The target was proteasome assembly chaperone 4-like, from Schistocerca.

Target sequence: MTSSVQTVTEVEPSVELLSFQEVLCEKLIIYQVLRLQDSIFIWIGSSENPAMEDLSLAIQTQYSDKPMETRILGVGNEDNSTTLANHIARKINQPAYVSMNVPFDRLLFPAIEKRLFEEIKQCPKKFNL

Starting minibinder sequence: DDDDDIEYLKEIINKAIELLLILKKYKDYLAPELIEATRALLRKVIKILKELSKKDDSKEVKYYKKIVKELAEEFGVEADFN

Structure prediction before any mutation:
């Protein structure tokens, strides 16, 4: 198990950038989390091909049990960015932009999500919790 | 159905612009990988907006072009809607 390197940069009292990485399924996965006053943006990708191929927004509202979802970029049957955005928006009760830029892999996506939620559990204040 | 597609593209562009404005505001703090990913996002938005402008000549689309040109200049991305 490789250790992750975490960098936190406070920009404003309620705005922070959290950067960390992990080797998951033999791939180096990079997380860039921008915590905003009233929302969050999470970019997940690799250093080999920095991209924004998928991008989804999920918004928890008072009018529905489920977040409102918008797939801003991406096509196809696998919509892991929207799935993760939904989970994050429900967890933090704030809008969540999620961009996950790794090839689809049934083992990798659960590992990516698990690692992110472990970070949330360890450092809830970094996610507006 | 064609009107639904246009409104869908406008919503996508609007949401992408909202994110791009946030990324611009905090540009100096972003990791290099995210800067490159932001450029990639911006190129995709430019492509979508170019296609949208072939179908819709509204003031709203002209406004999106103006904002996207400013974002492109900020991030060093070429924007051409011709």
């Amino acid at each position: 198990m490789t250790s992750s390197v975490q960098t936190v940069t406070e920009v404003e009292p309620s705005v922070e950038l959290l950067s960390f990485q992990e080797v998951l399924c033999e791939k180096l996965i990079i997380y860039q989390v921008l915590r905003l006053q009233d929302s969050i943006f999470i970019w997940i990708g690799s250093s080999e091909n920095p991209a924004m191929e998928d991008l989804s927004l999920a918004i928890q509202t008072q009018y529905s049990d489920k977040p409102m979802e918008t797939r801003i970029l991406g096509v196809g049957n696998e919509d892991n960015s929207t799935t993760l955005a939904n989970h994050i928006a429900r967890k933090i009760n704030q809008p969540a932009y999620v961009s996950m830029n790794v090839p689809f892999d049934r083992l990798l996506f659960p590992a990516i999500e698990k690692r992110l939620f472990e970070e949330i559990k360890q450092c809830p204040k970094k996610f507006n919790l | 159905d064609d009107d639904d597609d246009i409104e869908y593209l406008k919503e996508i562009i609007n949401k992408a612009i909202e994110l791009l404005l946030i990324l611009k505001k905090y540009k100096d703090y972003l990791a290099p990988e995210l800067i490159e990913a932001t450029r990639a996002l911006l190129r995709k938005v430019i492509k979508i907006l170019k296609e949208l402008s072939k179908k819709d000549d509204s003031k709203e689309v002209k406004y999106y072009k103006k904002i996207v040109k400013e974002l492109a200049e900020e991030f060093g991305v070429e924007a051409d809607f011709n």

Nothing was measured in an assay; all structures and effects on binding are a model's predictions.

## Candidate 1: position 44

After mutating the binder's lysine 44 to tyrosine, the interface was predicted to be less stable. Lys44, on the second helix, had rested against the target's Glu53 and Leu73 and formed a salt bridge with Glu53. Tyrosine replaced that flexible, charged side chain with a neutral ring, but the variant could not be placed reliably on the target, so the cause remained uncertain. The starting design stayed the running best.

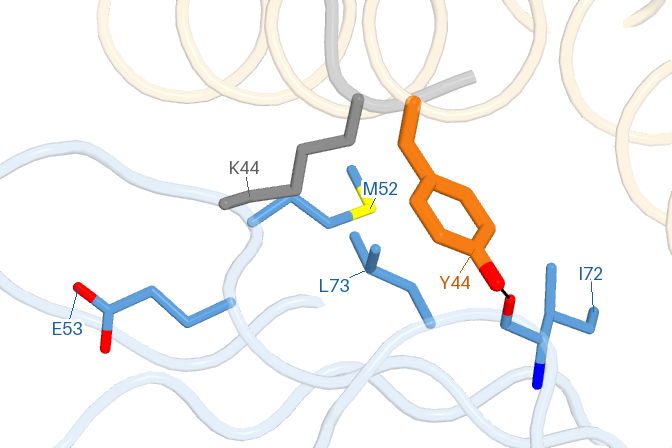
Lysine 44 to tyrosine, with the old side chain in gray, the new one in orange, and target Met52, Glu53, Ile72 and Leu73 in blue. The close-ups each come from a single predicted structure, whose polar contacts are dashed; only those that persist from model to model count as bonds in the text.

## Candidate 2: position 33

Following the mutation of glutamate 33 to threonine, the binder was expected to bind far more tightly. Glu33, on the second helix, had lain against the target's Ile30, Trp43, Ser47 and Pro50, of which threonine kept Trp43 and Pro50. Nearby, binder Ala40 met target Ala51, while binder Ala37 left target Met52. A compact, uncharged residue probably suited this largely nonpolar patch better than a carboxylate. Thr33 was carried forward.

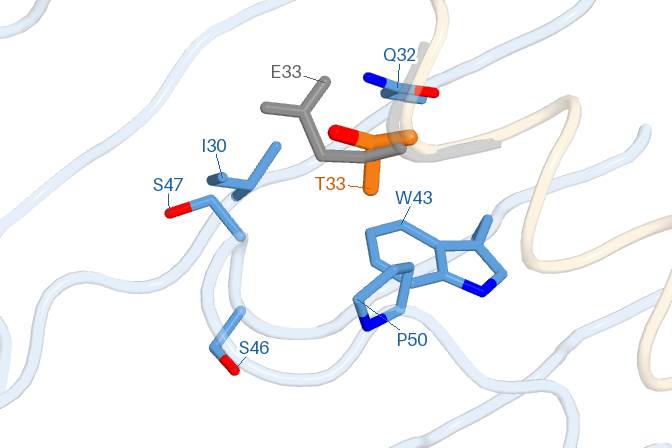
Glutamate 33 to threonine, beside target Ile30, Gln32, Trp43, Ser46, Ser47 and Pro50.

## Candidate 3: position 44

Predicted binding with lysine 44 to arginine worsened. Arginine still touched the target's Leu73, but it lost the packing and salt bridge that lysine had made with Glu53. A restored contact between binder Ala37 and target Met52 did not make up the difference. Positive charge alone was apparently not enough here, and Lys44 was kept.

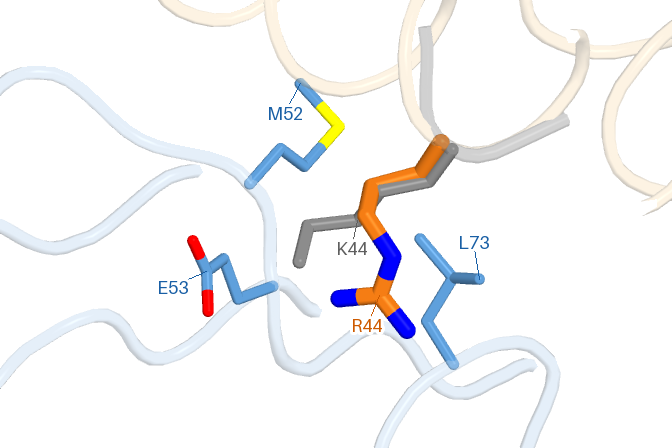
Lysine 44 to arginine, near target Met52, Glu53 and Leu73.

## Candidate 4: positions 19 and 29

Grafting leucine 19 to lysine and tyrosine 29 to threonine onto the running best greatly loosened its modelled grip. On the first helix, Leu19 had nestled among the target's Phe41, Leu55 and Tyr97, and Tyr29 had touched its Val11. No dependable bound arrangement emerged for the variant. Putting a charge into a hydrophobic cluster was a likely cost, although neither mutation was tested alone. Both were dropped.

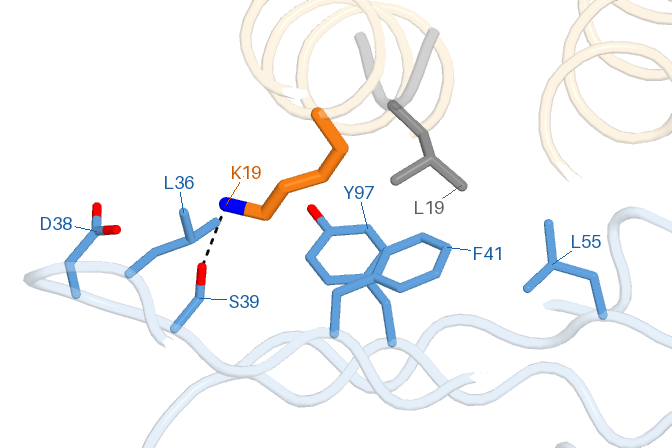
Leucine 19 to lysine, with target Leu36, Asp38, Ser39, Phe41, Leu55 and Tyr97.

## Candidate 5: position 15

Lysine 15 to alanine, in the binder's first helix, disfavored binding in the model. Lysine had stretched across the target's Leu57, Thr70 and Ile72, whereas alanine reached only Ile72. The hydrocarbon stem of a lysine can serve as a packing surface, and removing it probably left this patch poorly covered. The running best kept Lys15.

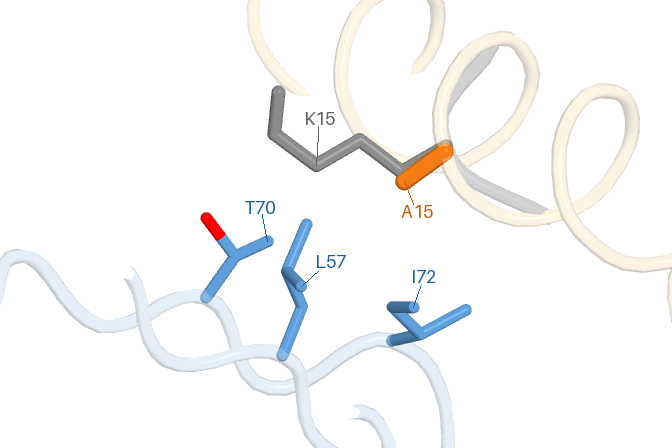
Lysine 15 to alanine, facing target Leu57, Thr70 and Ile72.

## Candidate 6: positions 36 and 37

With glutamate 36 to arginine and alanine 37 to proline, the computed interface was much less stable. Binder Glu36 had leaned on the target's Pro50, and binder Ala37 had fitted against its Trp43 and Ala51. The variant's position on the target was too uncertain to read contacts from. Proline lacks the backbone hydrogen that a helix needs and may have distorted the second helix, but the charge reversal could also have contributed. Neither mutation was kept.

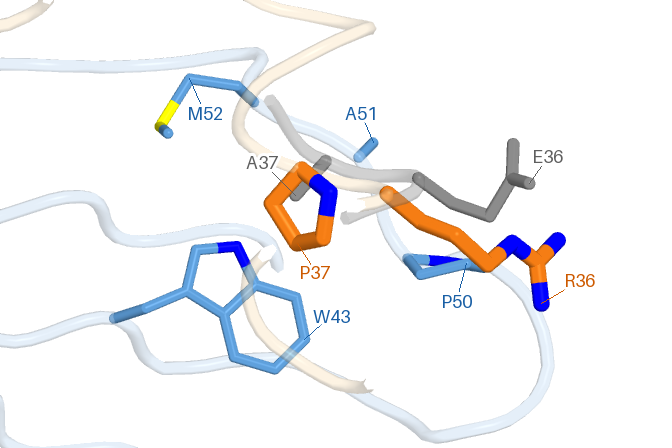
Glutamate 36 to arginine and alanine 37 to proline, beside target Trp43, Pro50, Ala51 and Met52.

## Candidate 7: positions 19 and 33

After leucine 19 to alanine and threonine 33 to serine, the binder was predicted to bind far less tightly. Ala19 kept the target's Tyr97 but fell short of Phe41 and Leu55, and Ser33 kept the target's Trp43 but lost Pro50. Among other shifts, binder Leu34 came away from target Phe41. Both mutations removed nonpolar surface, so thinner packing was a reasonable explanation, though their shares could not be separated. Leu19 and Thr33 stayed.

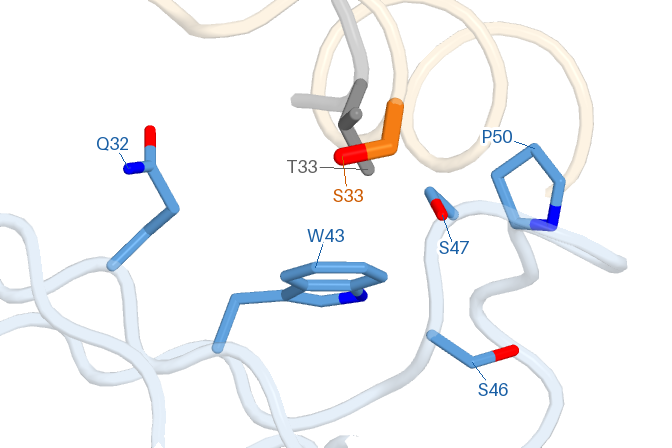
Threonine 33 to serine, with target Gln32, Trp43, Ser46, Ser47 and Pro50.

## Candidate 8: position 34

Modelled binding with the binder's leucine 34 to isoleucine worsened. Leucine had sat against the target's Phe41 and Trp43, and isoleucine retained these and added Gln32. Further along the helix, binder Ala37 gained target Met52 and binder Ala40 lost target Ala51. The contacts did not clearly explain the result; branching closer to the backbone may have changed how the helix sat. Leucine was retained.

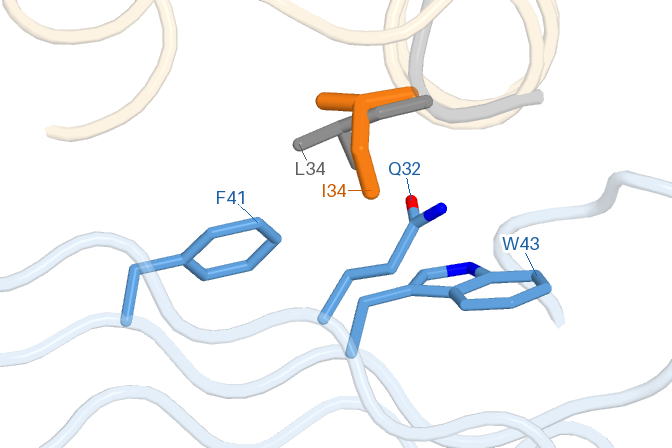
Leucine 34 to isoleucine, against target Gln32, Phe41 and Trp43.

## Candidate 9: position 29

Introducing tyrosine 29 to leucine into the running best improved its predicted grip on the target. At the end of the first helix, Tyr29 had touched the target's Val11, while leucine settled on its Val15. Binder Tyr26 also left Val11. The smaller aliphatic side chain may have fitted this hydrophobic edge more comfortably. Leu29 joined Thr33 in the running best.

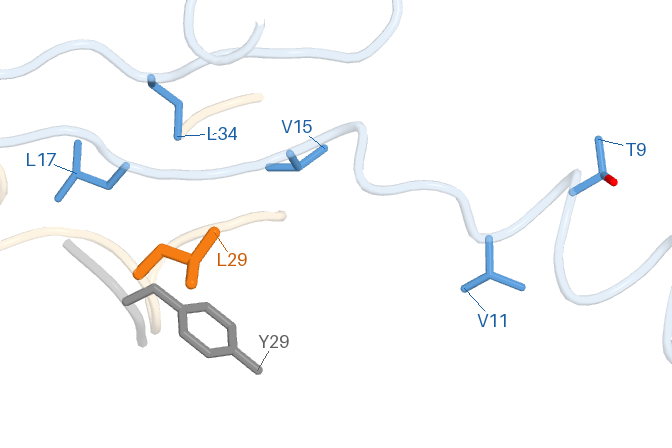
Tyrosine 29 to leucine, near target Thr9, Val11, Val15, Leu17 and Leu34.

## Candidate 10: position 12

Isoleucine 12 to lysine, early in the first helix, had a roughly neutral influence on computed binding. Isoleucine had packed against the target's Ile72, whereas lysine only grazed Arg71 and Ile72. Since weakening that contact made little difference, position 12 probably contributed little to the interface. The mutation was not adopted.

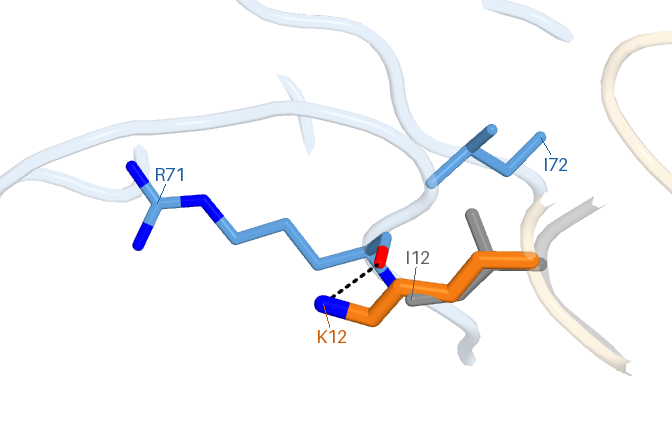
Isoleucine 12 to lysine, beside target Arg71 and Ile72.

## Candidate 11: positions 40 and 41

The interface after alanine 40 to aspartate and leucine 41 to alanine was predicted to be more stable. Asp40 kept alanine's contact with the target's Ala51 and added a hydrogen bond to the backbone of Met52. Ala41 still touched target Met52 but gave up leucine's reach to Leu55 and Leu73, and binder Thr33 moved off target Trp43.

The new hydrogen bond may have outweighed the lost packing, or the smaller residue at 41 may have let the helix settle against this target loop. Neither mutation was tried alone, and both were carried forward with Leu29 and Thr33.

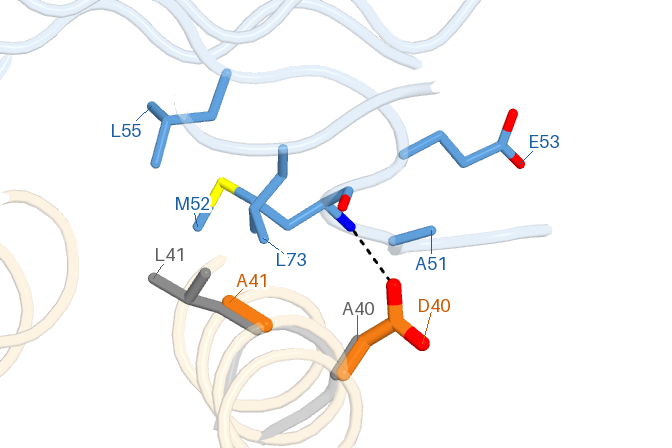
Alanine 40 to aspartate and leucine 41 to alanine, with target Ala51, Met52, Glu53, Leu55 and Leu73.

## Candidate 12: position 28

Following aspartate 28 to serine, the binder was expected to bind about as tightly as the running best. Neither side chain made a lasting contact with the target from this site near the end of the first helix, which probably explained why removing the charge mattered so little. Asp28 remained.

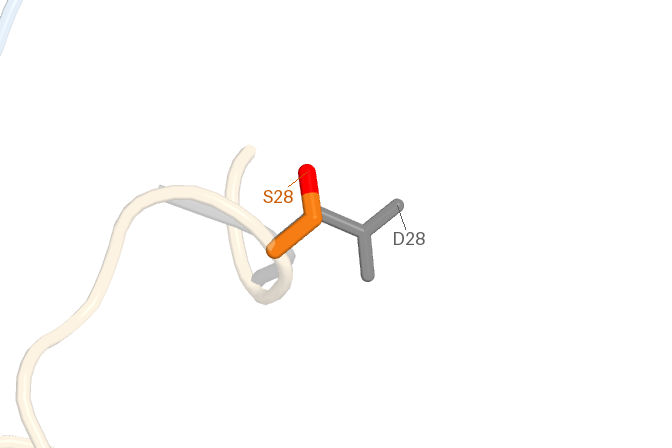
Aspartate 28 to serine, with no target residue near enough to be drawn.

## Candidate 13: position 44

Predicted binding with lysine 44 to histidine held about level. In the running best, Lys44 now touched only the target's Leu73 and no longer bridged to Glu53. Histidine contacted both, and binder Ala37 regained target Met52, but binder Asp40 came close to the like-charged Glu53. Added packing and repulsion may have cancelled, and unlike the earlier mutations here, this one had no salt bridge to lose. Lys44 stayed.

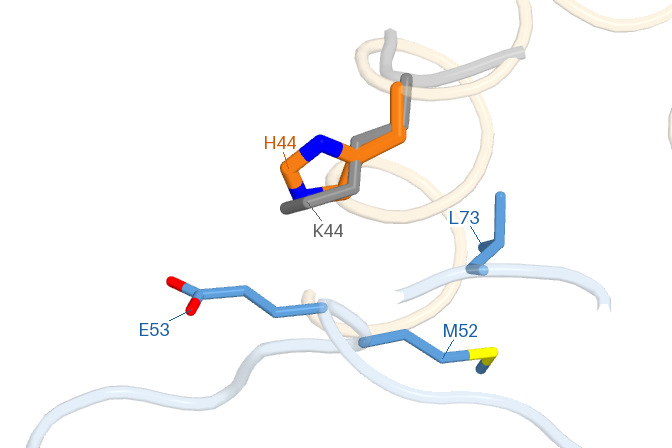
Lysine 44 to histidine, near target Met52, Glu53 and Leu73.

## Candidate 14: positions 19 and 22

Adding leucine 19 to tyrosine and isoleucine 22 to glutamate to the running best loosened its modelled grip. Tyr19 kept the target's Phe41, Leu55 and Tyr97 and also reached Met52, while Glu22 kept the target's Leu36 and added Phe41. On the second helix, however, binder Leu34 lost target Gln32 and Phe41, and binder Lys44 lost target Leu73. The larger ring may have wedged that helix away, or the carboxylate may have been ill suited to its nonpolar neighbors. Both mutations were discarded.

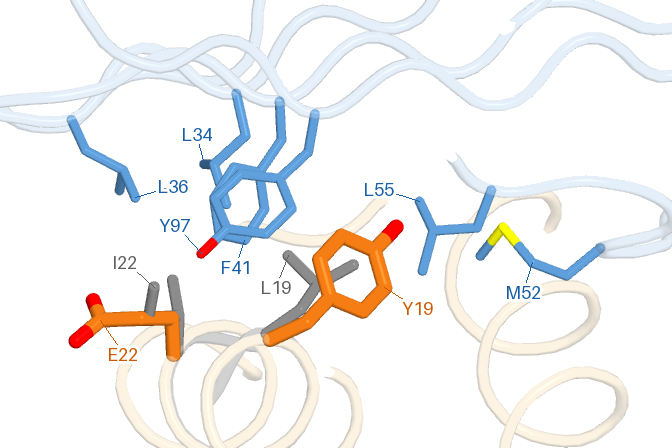
Leucine 19 to tyrosine and isoleucine 22 to glutamate, among target Leu34, Leu36, Phe41, Met52, Leu55 and Tyr97.

## Candidate 15: positions 15 and 44

Together, lysine 15 to phenylalanine and lysine 44 to histidine had little influence on predicted binding. Phe15 covered the target's Leu57, Thr70 and Ile72, as lysine had. His44 behaved as it had alone, adding target Glu53 to Leu73, with binder Asp40 again near Glu53. Set beside the alanine result, this suggested that position 15 needed reach more than charge. The running best was unchanged.

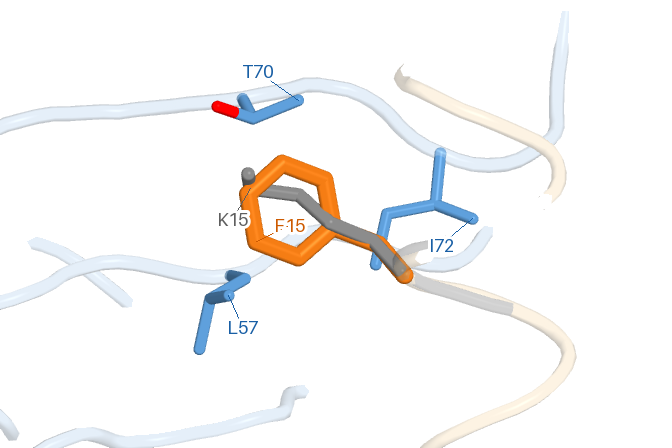
Lysine 15 to phenylalanine, facing target Leu57, Thr70 and Ile72.

## Candidate 16: positions 34 and 44

After the binder's leucine 34 to proline and lysine 44 to glutamate, the modelled interface was far less stable. The leucine had contacted the target's Gln32, Phe41 and Trp43, and the lysine its Leu73; the variant gave no trustworthy placement. Proline could have both disturbed the helix and removed packing against the aromatic rings, while glutamate could have repelled target Glu53. These effects were not separable, and neither mutation was kept.

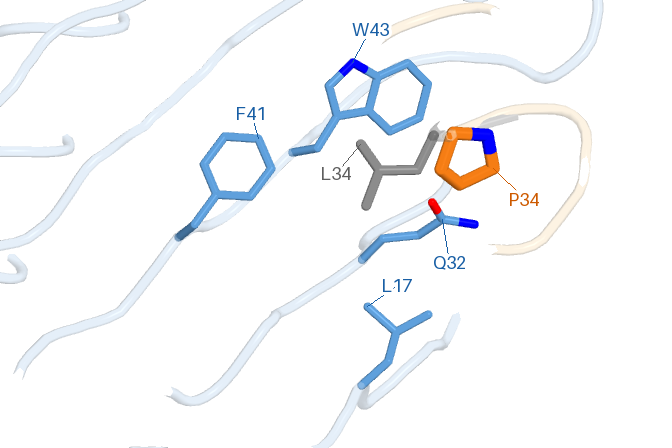
Leucine 34 to proline, with the variant laid onto the earlier design's pose, near target Leu17, Gln32, Phe41 and Trp43.

## Candidate 17: positions 12 and 15

With isoleucine 12 to lysine and lysine 15 to phenylalanine, the binder was predicted to bind about as tightly as before. Lys12 traded isoleucine's packing on target Ile72 for a light brush with Arg71 and Ile72, and Phe15 again preserved the contacts with target Leu57, Thr70 and Ile72. Binder Lys44 slipped off target Leu73 without an evident net cost. The pair was not carried forward.

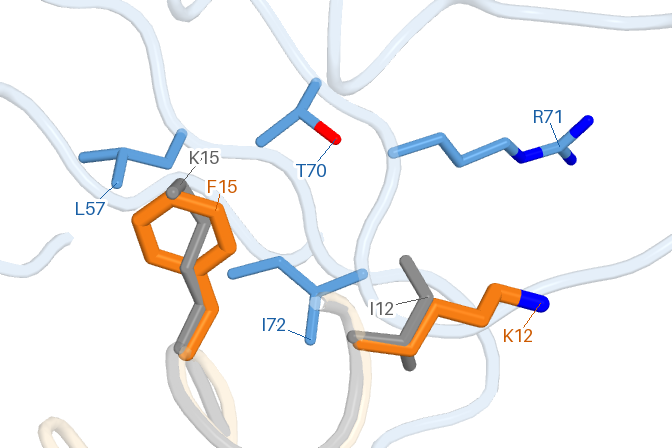
Isoleucine 12 to lysine and lysine 15 to phenylalanine, beside target Leu57, Thr70, Arg71 and Ile72.

## Candidate 18: position 48

Computed binding with isoleucine 48 to methionine held roughly steady. From the second helix, Ile48 had only skimmed the target's Leu73, and methionine made similarly faint contact with Ile72 and Leu73. The site seemed too peripheral for the longer side chain to pack firmly. Ile48 was retained.

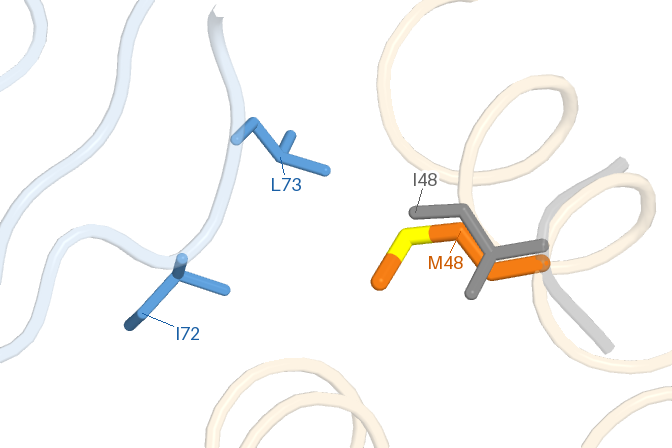
Isoleucine 48 to methionine, near target Ile72 and Leu73.

## Candidate 19: position 12

Grafting isoleucine 12 to lysine alone onto the running best, which now included Asp40 and Ala41, left its predicted grip essentially unchanged. This time lysine lay against the target's Ile72 as isoleucine had, while binder Lys15 lost target Thr70. Position 12 again appeared to accept either residue, and Ile12 stayed.

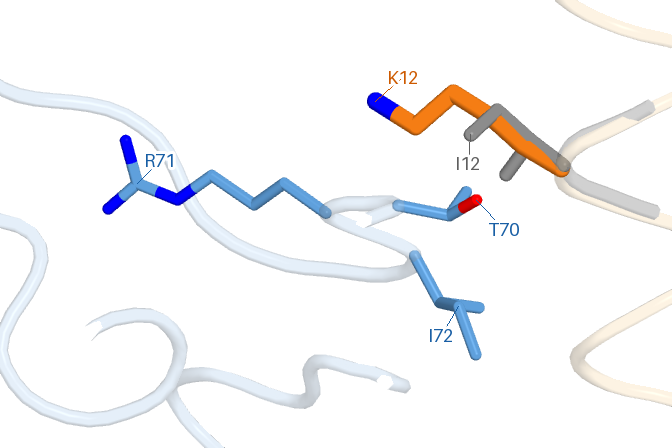
Isoleucine 12 to lysine, with target Thr70, Arg71 and Ile72.

## The final design and what the predictions favored

The best design overall was candidate 11, which carried tyrosine 29 to leucine, glutamate 33 to threonine, alanine 40 to aspartate and leucine 41 to alanine. It was predicted to bind far better than the starting design, and its interface was modelled with confidence.

Final sequence: DDDDDIEYLKEIINKAIELLLILKKYKDLLAPTLIEATRDALRKVIKILKELSKKDDSKEVKYYKKIVKELAEEFGVEADFN

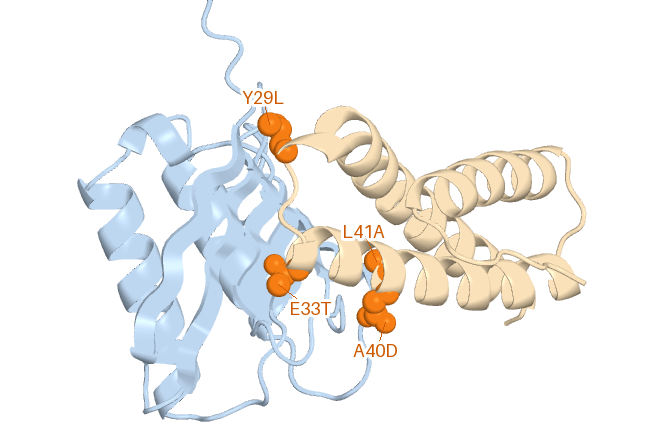
The whole final complex, with the target in pale blue, the binder in pale orange and the side chains that differ from the start as orange spheres.

On the binder's first helix, the predictions favored mostly nonpolar packing. Leu19 sat against the target's Phe41, Leu55 and Tyr97, with binder Ile22, Leu23 and Tyr26 continuing the surface over target Leu36, Phe41 and Val15. Every candidate that replaced Leu19 fared worse, although each carried a second mutation. Position 15 called for a side chain long enough to span target Leu57, Thr70 and Ile72, such as lysine or phenylalanine, and at position 29 leucine against target Val15 was preferred to tyrosine.

On the second helix, the largest predicted gain came from a small, uncharged threonine at 33, which in the final design hydrogen-bonded to target Gln32 and touched Ser47. Position 34 favored leucine over isoleucine against target Phe41 and Trp43. Along the target loop from Pro50 to Met52, the favored arrangement had alanine at 37 and, as a pair, an aspartate at 40 bonding to the backbone and an alanine at 41. Lysine served at 44, as did histidine in the later designs, while positions 12, 28 and 48 were indifferent to the substitutions tried.

The predictions argued against glutamate at 33, alanine at 15, and tyrosine or arginine at 44 where lysine bridged to target Glu53. On the less direct evidence of paired mutations, they also favored keeping proline out of the second helix and charge away from positions 19 and 22.